Target, a phosphopantetheine-binding protein from Streptomyces gilvifuscus (possibly a single domain of it): VFDSADAATQPGTEAEQLIADIWSEVLDLPGLDIHTNFFALGGHSLLATRIVSRLRAALNTDIPLALIFDNPTIHTMAIALEELLLETVAEPTAADGASIERTPS

Starting binder, a 122-residue nanobody: QVQLQESGGGLVQAGGSLRLSCAASGNGSRIPAAGWYRQAPGKEREFVAGIIIFGRARYADSVKGRFTISRDNAKNTVYLQMNSLKPEDTAVYYCAVTTRLTNGRGLSADYWGQGTQVTVSS

A model of the two together, with the target as the first chain:
Amino acid sequence: VFDSADAATQPGTEAEQLIADIWSEVLDLPGLDIHTNFFALGGHSLLATRIVSRLRAALNTDIPLALIFDNPTIHTMAIALEELLLETVAEPTAADGASIERTPS
Amino acid sequence: QVQLQESGGGLVQAGGSLRLSCAASGNGSRIPAAGWYRQAPGKEREFVAGIIIFGRARYADSVKGRFTISRDNAKNTVYLQMNSLKPEDTAVYYCAVTTRLTNGRGLSADYWGQGTQVTVSS
């Protein structure tokens, strides 16, 4: 039960699991190691576009295509995705010190 | 689209605790990110805590260690557990959610609740 004996590192977070599921479907490859480079798996720009498109739909979020190119493993892509989402809640948008004065509801 | 209802505010003595709830209704879509903000009279609205769909959370420095944000995705509800409250935590607390990220446009949240008052007396 030691993690050092595992030849393929399985997803350990919900973000890694979501990304792994999408990669597996688009690449038609099961059991992906979270540290293996997308391009080493036969990935290319069309497949990258399909992956990002599915991620955008799953999260209803305008995720940039650059996410996979800049972060070409499941592990690094998951980290970048979480940081991208966290940025949306980090600071209120201040237009002039009063912020958003009306609630849309 | 999405309507947010905050609850759980009130009057509490310093050192006390409150738990705020924010129930989202409407669209039923996933909420990739949600947060709590607060505004004291005469001050700018400030970020308190945020949580993404994957459960990672971020906190303002002033509340770290005292407040805990959490979410129940099945109920579309976000919570803020506020412990060790101080008079400076007195504010109207607003729930805010993001249903779509917009690059570099300044707004971090698409929908806001109407707010719930938290008053911490010494």

The site is largely helical. It includes the target's E14, A15 and L18, a stretch from L81 to A90 that mixes hydrophobic and acidic side chains, and the region from L59 into the N60–D62 loop. Initially, the binder's CDR2 lies against target L59 and the helices, with its F54 among the leucines and its R56 forming salt bridges to target E82 and E83. Binder framework residues meet target V89, A90, P92 and I100, while CDR3 reaches target N60, T61, L84 and T88.

Numbering is sequential along each chain and follows no antibody scheme. All structures and binding outcomes here are computed, not measured. Every edit is made to the binder, and each variant is built on and compared with the current lead, beginning with the starting design.

## Variant 1

R100->N scores above the starting design and becomes the current lead. This CDR3 residue trades a slight contact with target N60 for slight contacts with T61 and D62. The binder repositions, bringing its P32 against target T61 and its T98 against target T88, while losing contacts at Y37, T99 and L101. A shorter, neutral side chain may help CDR3 settle beside the target loop.

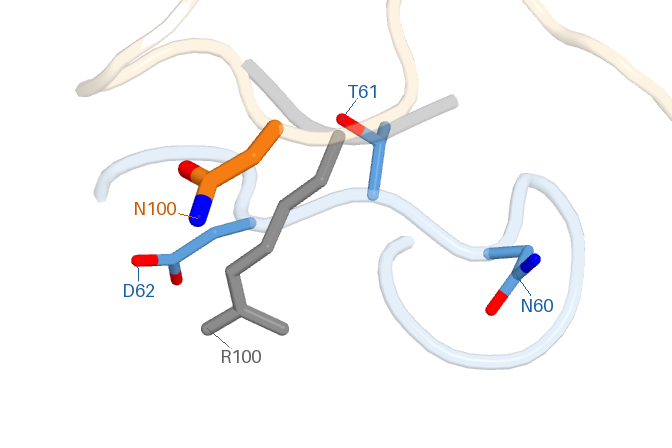
R100->N near target N60, T61 and D62, with the old side chain gray, the new one orange and target residues blue. Only one of the repeated predictions is pictured each time, with dashes for its possible hydrogen bonds; the text goes by what most predictions agree on, which may be fewer bonds.

## Variant 2

T98->L/D110->F scores above the current lead and replaces it. In CDR3, L98 keeps the contact with target T88. Where D110 had no steady partner, F110 lies against target T88, V89 and P92, a largely nonpolar surface that plausibly suits an aromatic ring. In the shifted pose, binder T99 and N100 hydrogen-bond to target N60, and binder Y37 regains target P92. Neither edit is isolated.

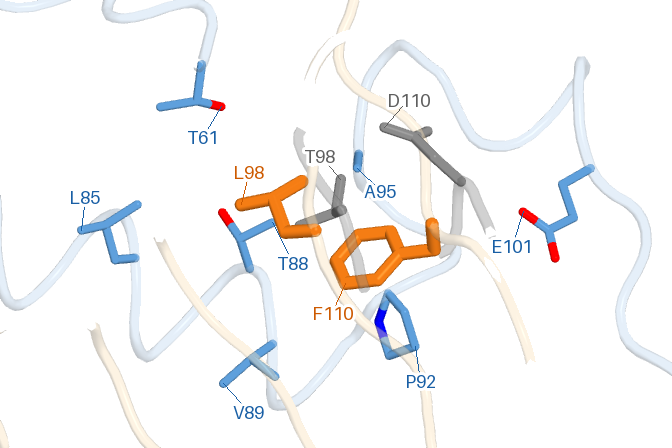
T98->L/D110->F with target T88, V89 and P92.

## Variant 3

With A33->L, the design scores below the current lead. The larger CDR1 side chain leaves target V89 for L85 and T88. Binder L98 loses target T88, binder P32 loses target T61, and the hydrogen bond from binder T99 to target N60 disappears. In these surroundings, the leucine seems to displace its neighbors.

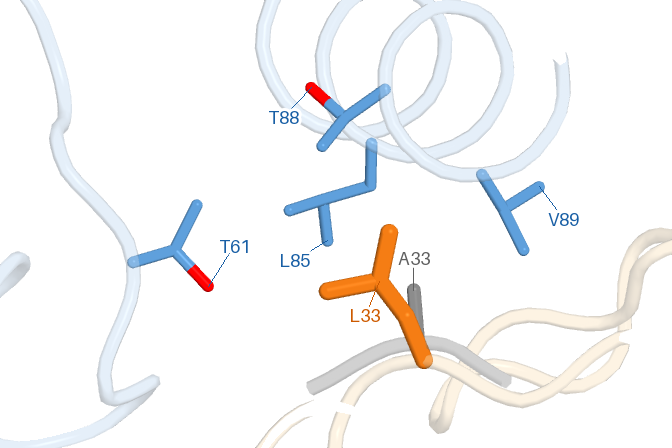
A33->L with target L85, T88 and V89.

## Variant 4

R58->S/L98->I/G106->R scores below the current lead. In CDR2, S58 gives up the salt bridge to target E83 and only grazes L86. In CDR3, I98 retains target T88 and R106 rests against target D62. The binder moves, and both T99 and N100 lose their hydrogen bonds to target N60. The cost cannot be assigned to one edit.

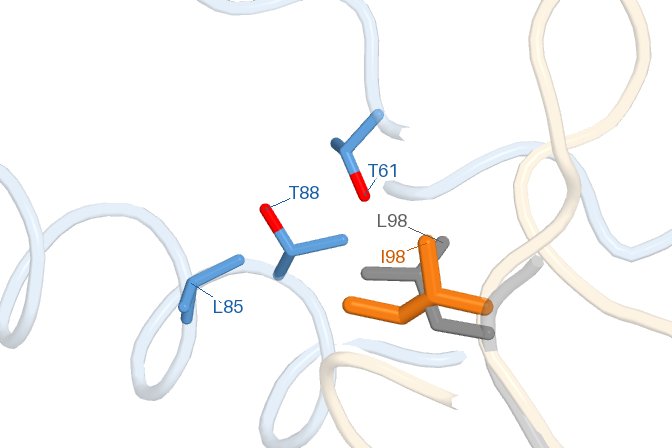
L98->I with target T61, L85 and T88.

## Variant 5

S29->T/Y111->L scores about level with the current lead and is not kept. CDR1 position 29 loses a marginal contact with target N60, and CDR3 position 111 lets go of target E101. The pose changes and binder T99 no longer hydrogen-bonds to target N60, so these contacts appear dispensable here.

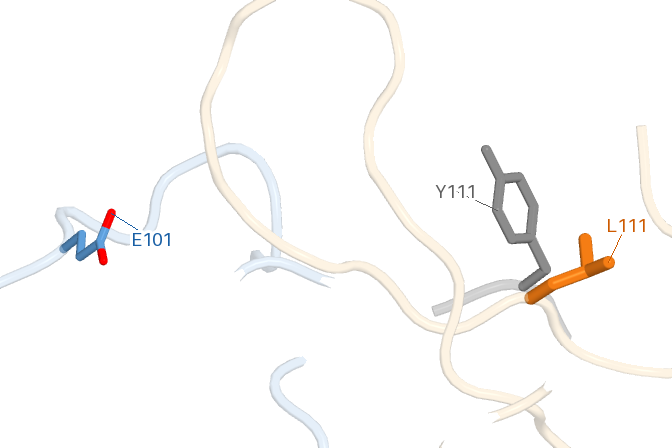
Y111->L with target E101.

## Variant 6

The pair A109->V/F110->V scores below the current lead. Position 109 has no steady partner either way. V110 reaches only target P92, whereas the phenylalanine also covered T88 and V89. Binder P32 and S108 lose their contacts with target T61 as well. Reduced nonpolar coverage at 110 is the likelier cause.

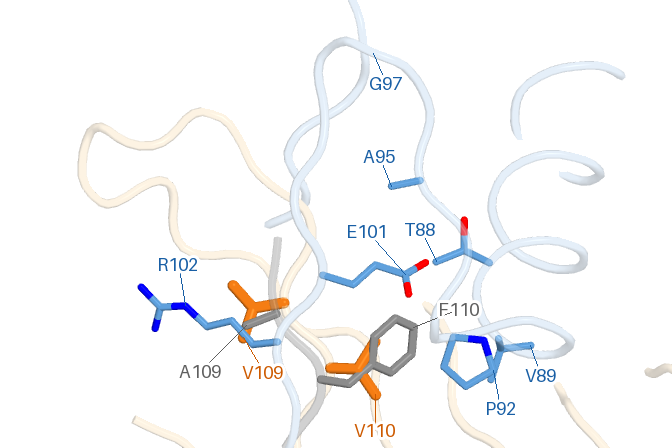
A109->V/F110->V with target T88, V89 and P92.

## Variant 7

R30->E/A33->L/R58->T scores below the current lead. In CDR1, E30 drops the arginine's light contacts with target A58, L59 and N60, and L33 again moves from target V89 to L85 and T88. T58 keeps target L86 but not the salt bridge to E83. The losses at binder P32, L98 and T99 repeat those of variant 3, suggesting that A33->L contributes.

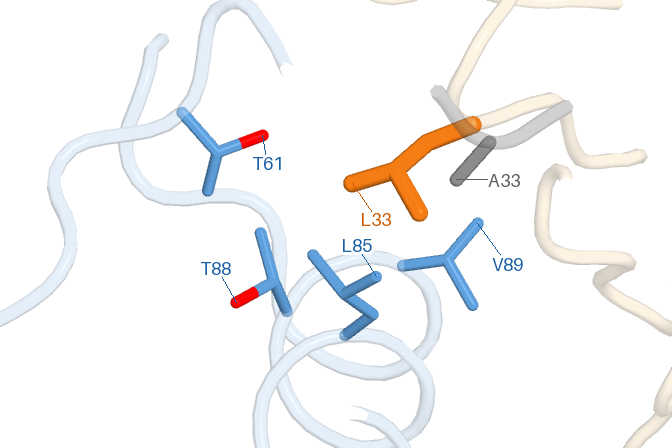
A33->L with target T61, L85, T88 and V89.

## Variant 8

For P32->R/N100->Q, the design scores far below the current lead. In CDR1, R32 meets target L59 where the proline met T61, placing a long, charged side chain beside a hydrophobic one. Q100 still touches target N60 but loses the backbone-to-backbone hydrogen bond. As the binder shifts, its L98, T99 and S108 also lose contacts. Either edit could be unsettling CDR3.

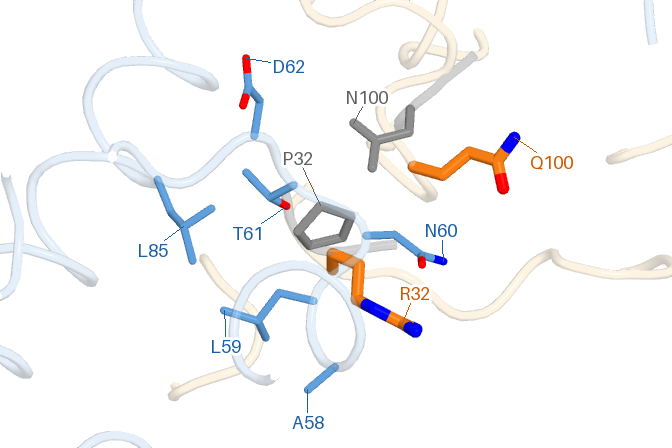
P32->R/N100->Q with target L59, N60 and T61.

## Variant 9

A34->E/F54->I/N100->T scores far below the current lead. F54 spanned target E14, A15, L18, L59, L81, E82 and L85, but I54 reaches only A15. T100 loses target N60, E34 skims target V89 as the alanine did, and binder R56 parts from target E83. Removing the ring from its hydrophobic cluster is probably a major cost, although the edits are not separated.

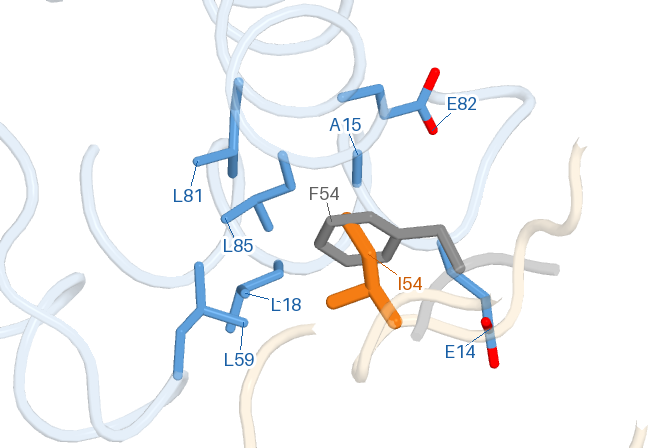
F54->I with target E14, A15, L18, L59, L81 and L85.

## Variant 10

A109->K makes no clear difference, and the current lead stays. Neither side chain makes steady contact with the target, so this CDR3 position probably has room for a long, charged residue without benefiting from it.

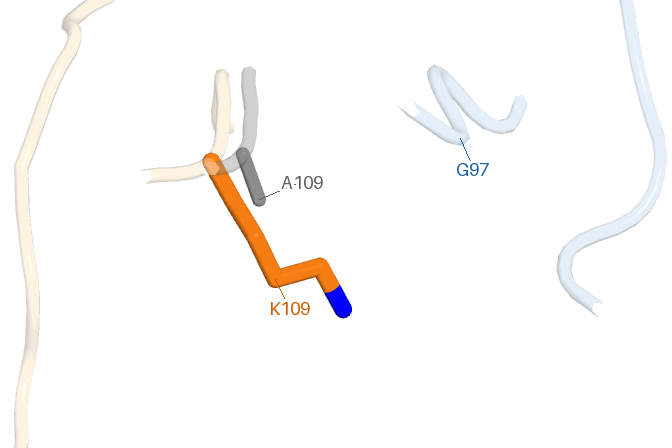
A109->K with target G97.

## Variant 11

The single edit G35->D scores far below the current lead. The glycine, at the end of CDR1, lay just within reach of target V89, and the aspartate brushes V89 and A90. The binder shifts: Y37 loses target P92, F47 loses target A90, and R58 exchanges its salt bridge to target E83 for a hydrogen bond to the L86 backbone. Added bulk and charge probably fit poorly against this nonpolar surface.

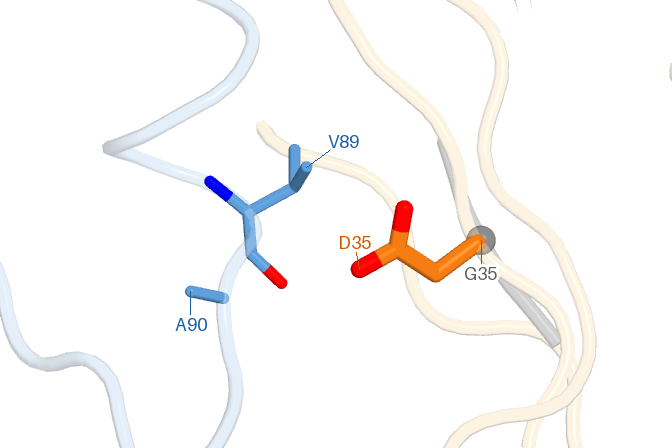
G35->D with target V89 and A90.

## Variant 12

R30->K/L101->S scores on a par with the current lead and is set aside. K30 preserves the positive charge and faint contacts with target A58 and N60. CDR3 position 101 has no steady partner as leucine or serine. Both positions appear peripheral in this pose.

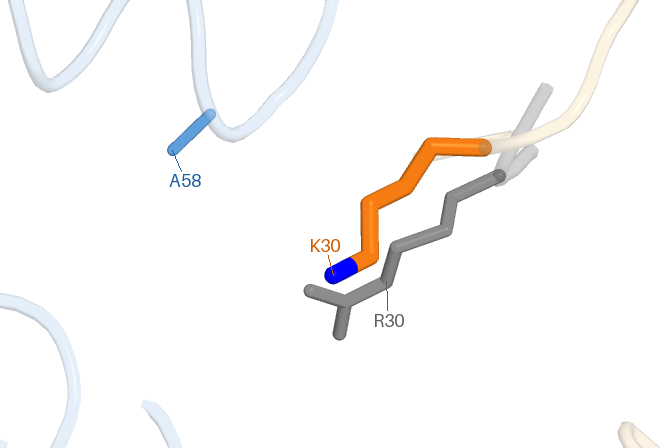
R30->K with target A58.

## Variant 13

S108->G scores about the same as the current lead, which is retained. The glycine gives up the serine's hydrogen bond to target T61, while a change of pose brings binder L107 against target T88. The bond is either of little value or offset by the new contact.

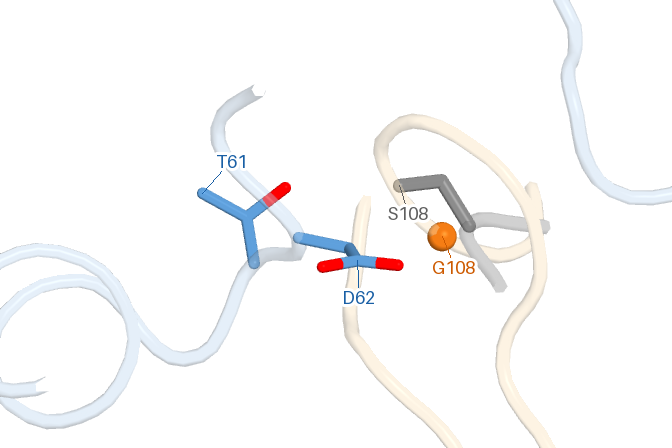
S108->G with target T61 and D62.

## Variant 14

L98->N/G106->N/F110->R scores below the current lead. N98 and R110 both hydrogen-bond to the backbone of target T88, R110 adds a salt bridge to target D96, and N106 stays at the fringe of target D62. In the altered pose, binder S29 gains a hydrogen bond and S108 loses one. The new polar contacts apparently fail to repay the phenylalanine's lost coverage of target T88, V89 and P92.

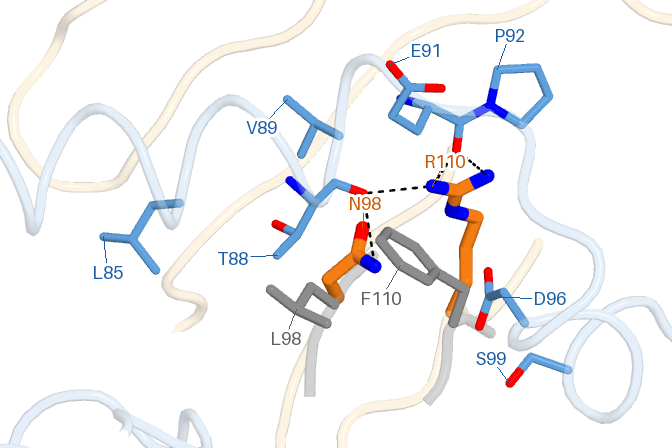
L98->N/F110->R with target T88, V89, P92 and D96.

## Variant 15

The combination P32->F/I53->F/Y111->V scores far below the current lead. F32 moves from target T61 to L59, F53 in CDR2 has only a glancing contact with target E14, and V111 loses target E101. Binder L98 leaves target T88, and the hydrogen bonds to target N60 are rearranged or lost. The new rings may be too bulky near target L59, but neither is tested alone.

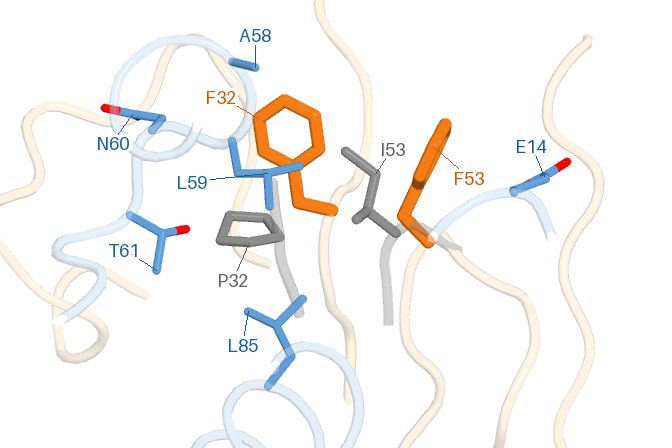
P32->F/I53->F with target E14, L59 and T61.

## Variant 16

P32->Y/S108->R/A109->Y scores far below the current lead. Y32 also switches from target T61 to L59. R108 lies along target T61 and T88, hydrogen-bonding to the latter, while Y109 finds no steady partner. The binder shifts, losing the L98 contact with target T88 and the T99 and N100 bonds to target N60. A large residue at 32, shared with variants 8 and 15, is a plausible cause.

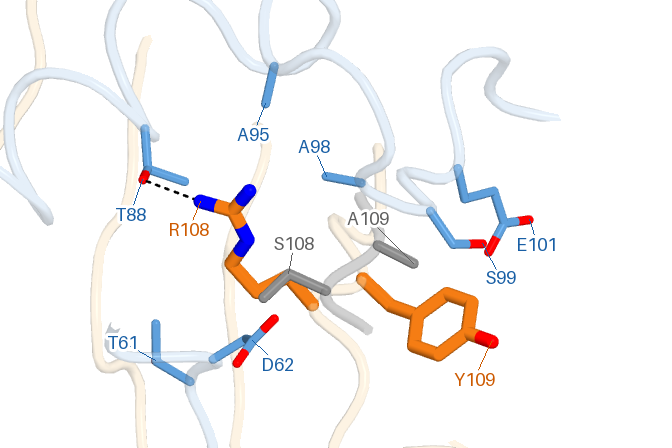
S108->R/A109->Y with target T61, D62 and T88.

## Variant 17

G28->D/P32->I/A33->L scores above the current lead and takes its place. In CDR1, D28 has no steady contact, I32 rests against target L59, and L33 covers target L85 and T88 while keeping V89. CDR3 resettles: L98 moves from target T88 to N60, T99 bonds to N60 through the backbone, N100 loses its bond, and L107 reaches target R56.

A33->L was unfavorable alone, so its effect seems to depend on its neighbors. Isoleucine may fit beside target L59 better than the larger residues tried at 32, letting L33 span all three partners. No single edit can be credited.

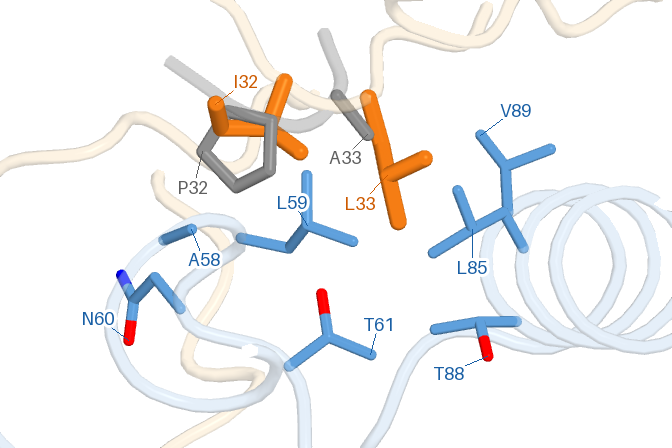
P32->I/A33->L with target L59, L85, T88 and V89.

## Variant 18

R58->N scores level with the current lead and is not adopted. The asparagine keeps the contact with target L86 but loses the salt bridge to E83. That bridge therefore seems to add little here, perhaps because it is exposed to solvent.

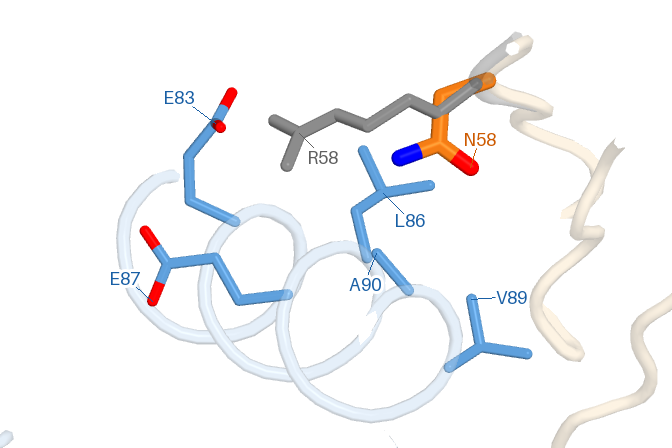
R58->N with target E83 and L86.

## Variant 19

L98->R/S108->N/F110->P scores below the current lead. R98 stays against target N60. N108 keeps a hydrogen bond to the backbone of target D62 but loses the serine's backbone bond to N60. P110 has no steady contact, leaving the phenylalanine's site on target T88, V89 and P92, and binder L107 loses target R56, T61 and D62. Both nonpolar losses probably matter.

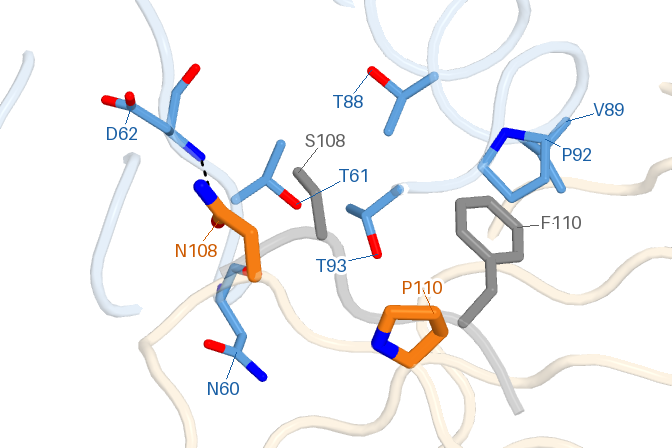
S108->N/F110->P with target N60, D62, T88, V89 and P92.

## The resulting design

The best design overall is variant 17, which carries G28->D/P32->I/A33->L/T98->L/R100->N/D110->F. It scores far above the starting design, and its interface is predicted with confidence.

Final sequence: QVQLQESGGGLVQAGGSLRLSCAASGNDSRIILAGWYRQAPGKEREFVAGIIIFGRARYADSVKGRFTISRDNAKNTVYLQMNSLKPEDTAVYYCAVLTNLTNGRGLSAFYWGQGTQVTVSS

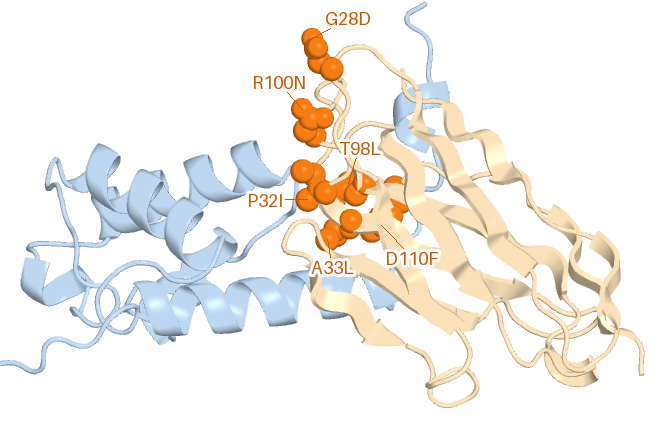
The whole final complex, with the target pale blue, the binder pale orange and side chains that differ from the start as orange spheres.

## What the target favors

The predictions favor nonpolar coverage of the target's helical surface. Binder F54 supplies an aromatic ring among target A15, L18, L81 and L85, supported by binder I52 against target L85 and L86. Binder F110 supplies another across target T88, V89 and P92, alongside framework residues Y37, F47 and W112. Every variant that replaces either ring scores lower, though always with other edits present. In CDR1, the favored arrangement is the aliphatic pair I32 and L33, covering target L59, L85, T88 and V89.

Polar contacts border these patches. Binder R56, never edited, forms salt bridges with target E82 and E83, whereas binder R58 can lose its bridge without evident cost. The target's N60–D62 loop takes backbone hydrogen bonds involving binder T99 and S108, with L98 and L107 lying against it. Asparagine is favored over arginine at binder position 100, and positions 101, 109 and 111 appear tolerant.

The predictions argue against aspartate in place of binder G35 and against L33 next to the original P32. Less directly, they disfavor arginine or aromatic residues at binder position 32, and trading the ring at 110 for a smaller or charged side chain, even one that adds polar bonds.